The target is a DUF1618 domain-containing protein from Triticum.

Target sequence: MHLGHEVLDFGGRLWWVDVSWGAVCVDPFSDRPELCPVELPPDSMLPNQQGETEMEQLVQRRHMGVSAGRLRYAEVDPLHIRSFVLDNHQSGRWTLEHQVSVPDLWRNGGNAKATPSIAAIDPLNADALHLSVDQIHVSLDMRKRMIEGSVILDASQLGSGKNKTLDTAKNKTLADVLVRSDKQQAK

Starting binder: MKKEDTEEEKKEFFRERMEKMIEEIQGIYAEALEEYEEKDEDEDPEEYEKKFKRMLLEKGKEALRR

Modelled complex:
């Protein structure tokens, strides 16, 4: 993977994202474009010592995107979901906005052990993070720490585009959403 | 120094990834500039800039899939 993991248009600049270390931003209309690196938060910069397997996991568990007019970065590990906002590209400093306990999201669902993947940061709602868990696409409200929507991803439709069957879930955990989806599939 | 060697290896790994990304971005810029000049775009400056940015975004997204 030579170019990184995302290309963004933000703040009059293009941002070329590599979730292992950060991004390079550039003003594409400058006479002499300067490529300006911006590093991830210090605790997020991990060496990739095992090659492509660890990188594939990072790509699933890290995401940078534009949300509510700001550049934001989100990450997931087995214990936490964290999101950050970039103060400005000149400082390169990130401010932690949300920290959500993954075990708390599972509190009513028993022994689920899958670490969620990040599908997207919501472009309009800075509190919303779209996750993928066991082929189920859910929307997490990071401020409320509640799942607010779900859709079952069919393997034949994973690459086909938008999920228009997204339901609004109210005051739910990941476990509640996953159990309900299983019951509907069984029928 | 063993700890310093580990931190030096960590810094070098990130620098290598960043430098490779910068090289690829420069290559994409060169490709976009070459296409832009060949088409002789003498339209409005705002239309030129929008088309160039879209070309860069499209080339960047295509490169991510390689």
């Amino acid at each position: 993977m030579h170019l990184g993991h995302e290309v963004l248009d933000f703040g009059g600049r293009l941002w070329w994202v590599d979730v292992s270390w950060g991004a390079v931003c550039v003003d594409p209309f400058s006479d002499r474009p300067e490529l300006c690196p911006v590093e991830l938060p210090p605790d997020s910069m991990l060496p990739n010592q095992q090659g492509e397997t660890e990188m594939e996991q990072l790509v699933q568990r890290r995401h940078m995107g534009v949300s509510a007019g700001r550049l934001r970065y989100a990450e997931v590990d087995p214990l936490h979901i964290r999101s950050f906002v970039l103060d400005n590209h000149q400082s390169g400093r990130w401010t932690l906005e949300h920290q959500v306990s993954v075990p708390d999201l599972w509190r009513n669902g028993g022994n689920a052990k899958a670490t969620p993947s990040i599908a997207a940061i919501d472009p309009l709602n800075a509190d919303a993070l779209h996750l993928s868990v066991d082929q189920i696409h859910v929307s997490l409200d990071m401020r409320k720490r509640m799942i607010e929507g779900s859709v079952i991803l069919d393997a034949s439709q994973l690459g086909s585009g938008k999920n228009k069957t997204l339901d609004t879930a109210k005051n739910k955990t990941l476990a509640d959403v996953l159990v309900r989806s299983d019951k509907q599939q069984a029928k | 120094m063993k700890k310093e060697d580990t931190e030096e290896e960590k810094k070098e790994f990130f620098r290598e990834r960043m430098e490779k990304m910068i090289e690829e971005i420069q290559g994409i810029y060169a490709e976009a500039l070459e296409e832009y000049e060949e088409k002789d775009e003498d339209e409005d400056p705002e239309e030129y800039e929008k088309k160039f940015k879209r070309m860069l975004l499209e080339k960047g997204k295509e490169a991510l899939r390689r």

All structures and binding outcomes here came from computed predictions, not from measurements.

The first variant, F13Y, left predicted binding essentially unchanged. In the binder's first helix, F13 had only grazed the target's P47. Tyrosine reached the target's N48 and Q49 and hydrogen-bonded to the Q49 backbone, while binder I28 lost touch with target W16. The starting design remained the baseline.

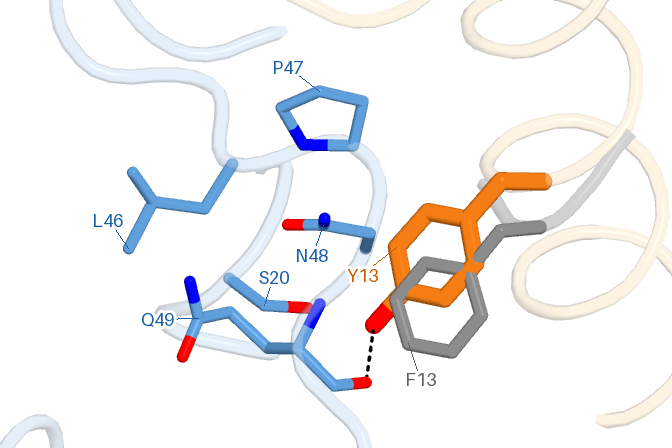
F13Y beside target residues L46 to Q49, with the old side chain gray, the new one orange and the target's residues blue. Here and below, any dashes link polar atoms that lie close in one sampled model; a bond that most other predictions lack is treated as absent in the text.

G60E, in the second helix, was predicted to weaken binding. Glycine had sat lightly against the target's L3, V7 and W16, and with glutamate there the binder could not be placed reliably. A long, charged side chain was probably hard to fit among these hydrophobic neighbors. Glycine stayed.

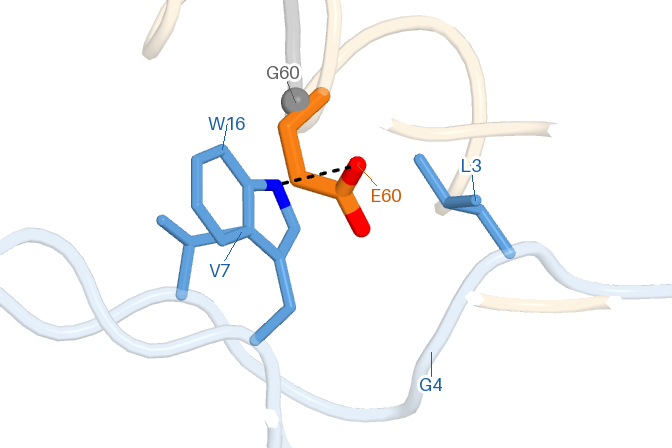
G60E near the target's L3, V7 and W16.

With E49Q/A63L, the modelled interface scarcely changed. Both swaps lay in the second helix. Glutamine leaned on the target's F29 as glutamate had, while leucine lost alanine's contact with target L3 and found no lasting replacement. Neither was kept.

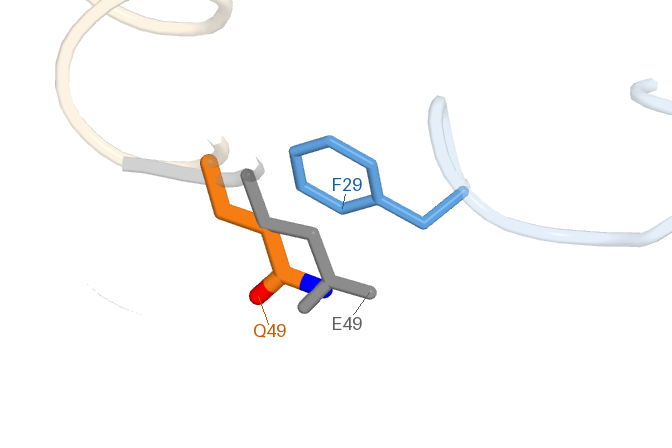
E49Q next to the target's F29.

M18R also made no real difference to predicted binding. In the first helix, arginine preserved methionine's contacts with the target's W21 and P37 and added a salt bridge to target E39. Binder E24 meanwhile lost contact with target H2. An extra ion pair need not pay off, since it competes with water, and the baseline stood.

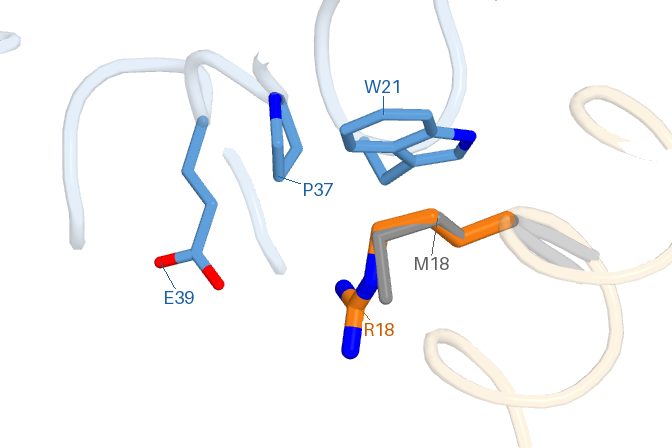
M18R among the target's W21, P37 and E39.

I25V/F52W was predicted to bind about as tightly as the baseline. The shorter valine, in the first helix, still touched the target's W16 and L35 but no longer V24. In the second helix, tryptophan kept phenylalanine's contact with target F29 and added a hydrogen bond to the target's P28 backbone. Losses and gains may have cancelled, and the pair was dropped.

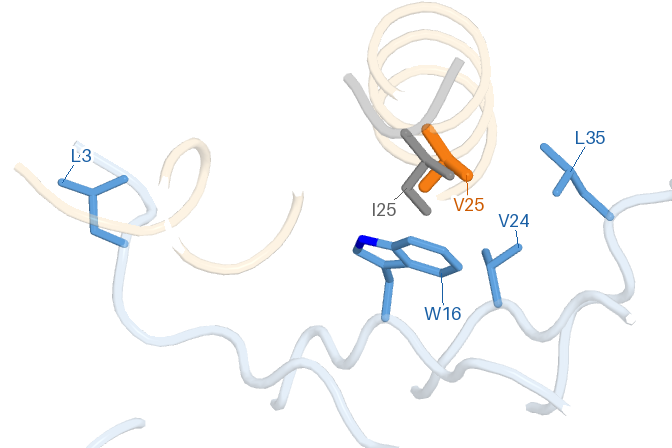
I25V facing the target's W16, V24 and L35.

I25D was a far poorer predicted binder. Isoleucine had nestled against the target's W16, V24 and L35, whereas the aspartate variant had no dependable bound arrangement. Since valine had been tolerated, the likely problem was burying a charge in a hydrophobic patch. Isoleucine was retained.

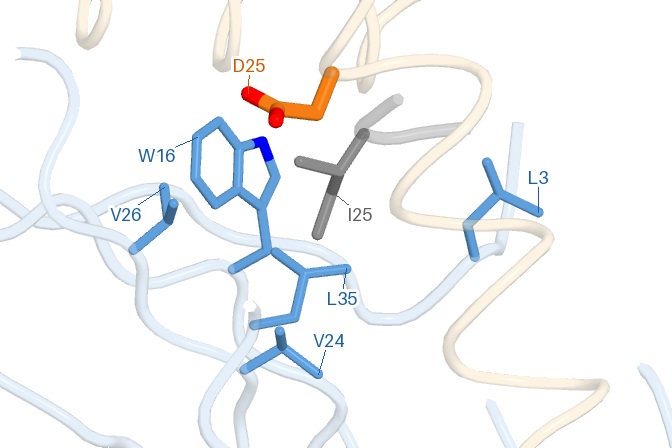
I25D amid the target's W16, V24, V26 and L35.

Y29Q/A63M neither strengthened nor weakened predicted binding appreciably. The first helix's Y29 had rested on the target's V26, P28 and P33, which glutamine only brushed. Methionine at binder position 63 traded target L3 for W16, perhaps compensating. The baseline did not change.

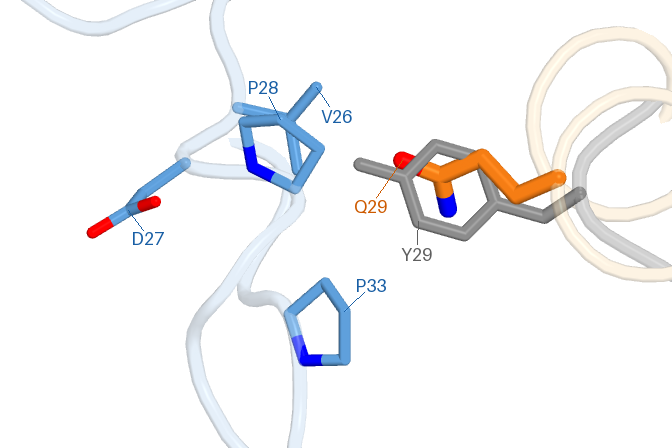
Y29Q near the target's V26, P28 and P33.

K10R/Y29F improved the modelled interface. Early in the first helix, arginine lay against the target's P47 just as lysine had. Phenylalanine kept tyrosine's contacts with target V26 and P28 and exchanged P33 for W16, as the binder settled into a different position. Removing the hydroxyl may have suited that hydrophobic surface, but neither swap was tested alone. This variant became the baseline.

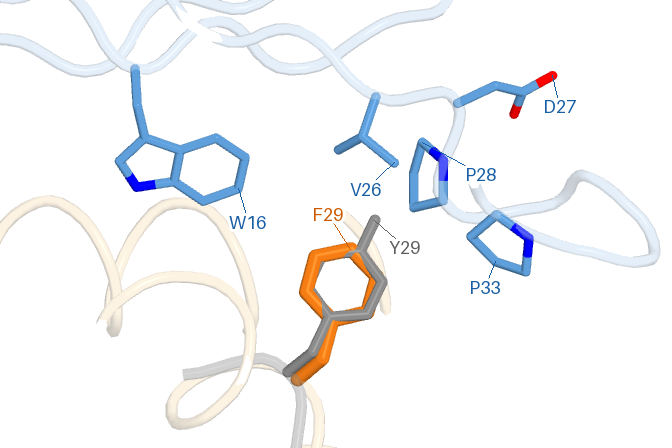
Y29F with the target's W16, V26, P28 and P33.

E24L was predicted to bind more tightly still. In the first helix, glutamate had hydrogen-bonded to the target's H2, while leucine made no persistent contact with the target. The contacts do not explain the gain, though leucine's strong preference for helices might have helped. The swap was carried forward.

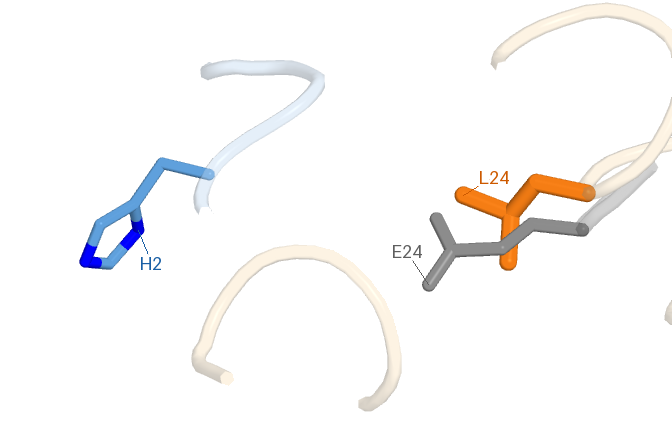
E24L beside the target's H2.

The modelled interface deteriorated with F14D/R17Q, both in the first helix. F14 had touched the target's W21, M45 and P47, and aspartate kept only W21. R17 had formed a salt bridge with target D18 and hydrogen bonds to target S20 and the H2 backbone, all of which glutamine lost. The binder also moved. Either the lost ring or the lost positive charge could have been responsible, and both swaps were discarded.

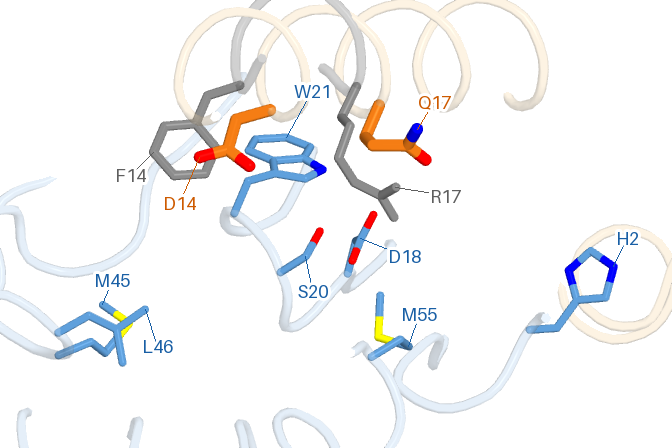
F14D and R17Q near the target's D18, S20, W21 and M45.

M18K/G60S was a better predicted binder. Lysine stayed against the target's W21, gave up P37 and formed a salt bridge with target E39. Serine sat more snugly than glycine against target V7 and W16 and hydrogen-bonded to W16, with the binder repositioning. Unlike glutamate, a small, neutral side chain apparently fitted here. Arginine's earlier bridge to E39 had brought no gain, which hints at a role for serine without isolating it. The pair joined the baseline.

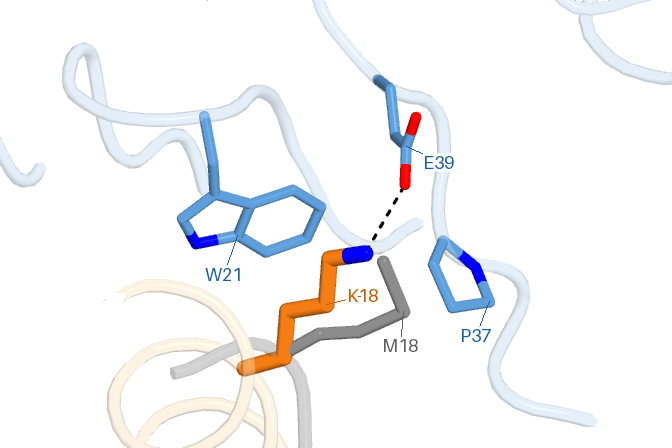
M18K with the target's W21, P37 and E39.

Predicted binding held steady with K11L/K51L. These positions, one in each helix, had no sustained contact with the target as either lysine or leucine, so the added hydrophobic surface had no evident partner. The variant was set aside.

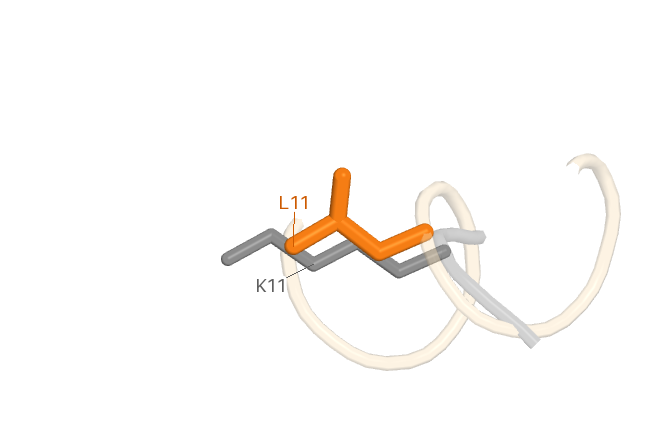
K11L, with no target residue close enough to be drawn.

K61R likewise left the modelled interface about as good as before. Although the binder's placement changed, arginine in the second helix only skimmed the target's V7, as lysine had. The baseline was kept.

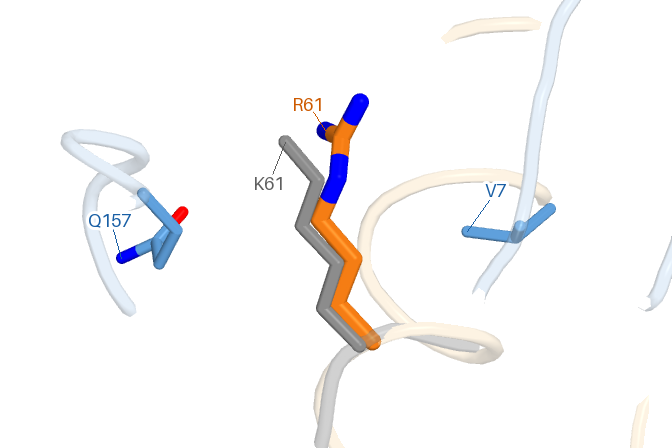
K61R near the target's V7 and Q157, with the old binder overlaid on the new pose.

K11L/M21L/L57M/K61R was predicted to strengthen binding. L11 again made no lasting target contact, and L21, in the first helix, kept methionine's contacts with the target's H5, W16 and V24. In the second helix, M57 extended leucine's reach from target V7 and L14 to L8 and D9, and R61 now rested on V7. Because K11L and K61R had done little earlier, M21L and L57M were the likelier contributors, though the swaps may have worked together. All four entered the baseline.

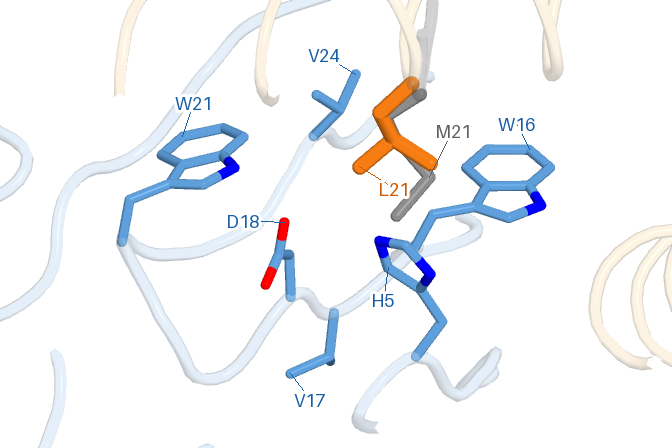
M21L against the target's H5, W16 and V24.

R10K/F14M/K53L/R61E was predicted to bind more weakly. K10 moved arginine's hydrogen bond from the backbone of target M45 to that of L46, and M14 kept phenylalanine's contacts with target W21 and M45 while adding L46. In the second helix, L53 gained target F29 but lost lysine's salt bridge to target D9, and E61 loosened arginine's contact with target V7. Removing positive charge near the target's acidic E6 and D9 was a plausible cause, but no swap was isolated. None was adopted.

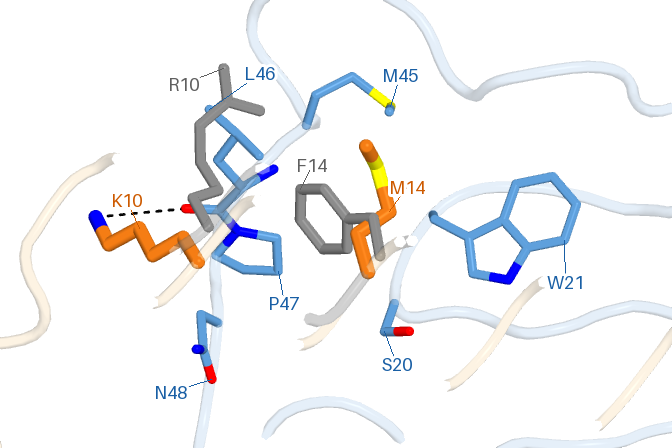
R10K and F14M near the target's W21, M45, L46 and P47.

The best design overall was therefore the baseline carrying K10R/K11L/M18K/M21L/E24L/Y29F/L57M/G60S/K61R. It was a far better predicted binder than the start, and its interface was modelled with confidence.

Final binder: MKKEDTEEERLEFFRERKEKLIELIQGIFAEALEEYEEKDEDEDPEEYEKKFKRMLMEKSREALRR

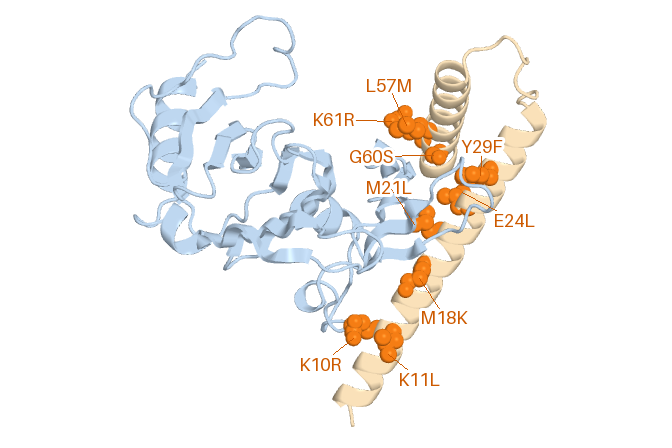
The final complex, with the target pale blue, the binder pale orange and side chains that differ from the start as orange spheres.

For this target, the predictions favor a hydrophobic face covering its W16, V24, V26 and L35, supplied by the binder's L21, I22, I25 and F29. From the second helix, they favor binder L56 and M57 against target L14, and a small, neutral residue such as serine at position 60, beside target V7 and W16. The clearest things to avoid are acidic side chains at binder positions 25 and 60, each of which weakened predicted binding on its own.

Around that core, the favored design placed binder F14 against target W21 and M45, and paired binder R17, K18 and K53 with target D18, E39 and D9. Variants that broke the bridge to D18 or D9 were poorer predicted binders, though both carried other swaps. Extra polar contacts were no guarantee of a gain: new ones at binder positions 13 and 18 did little alone, and at position 24 the predictions preferred leucine to a hydrogen-bonding glutamate.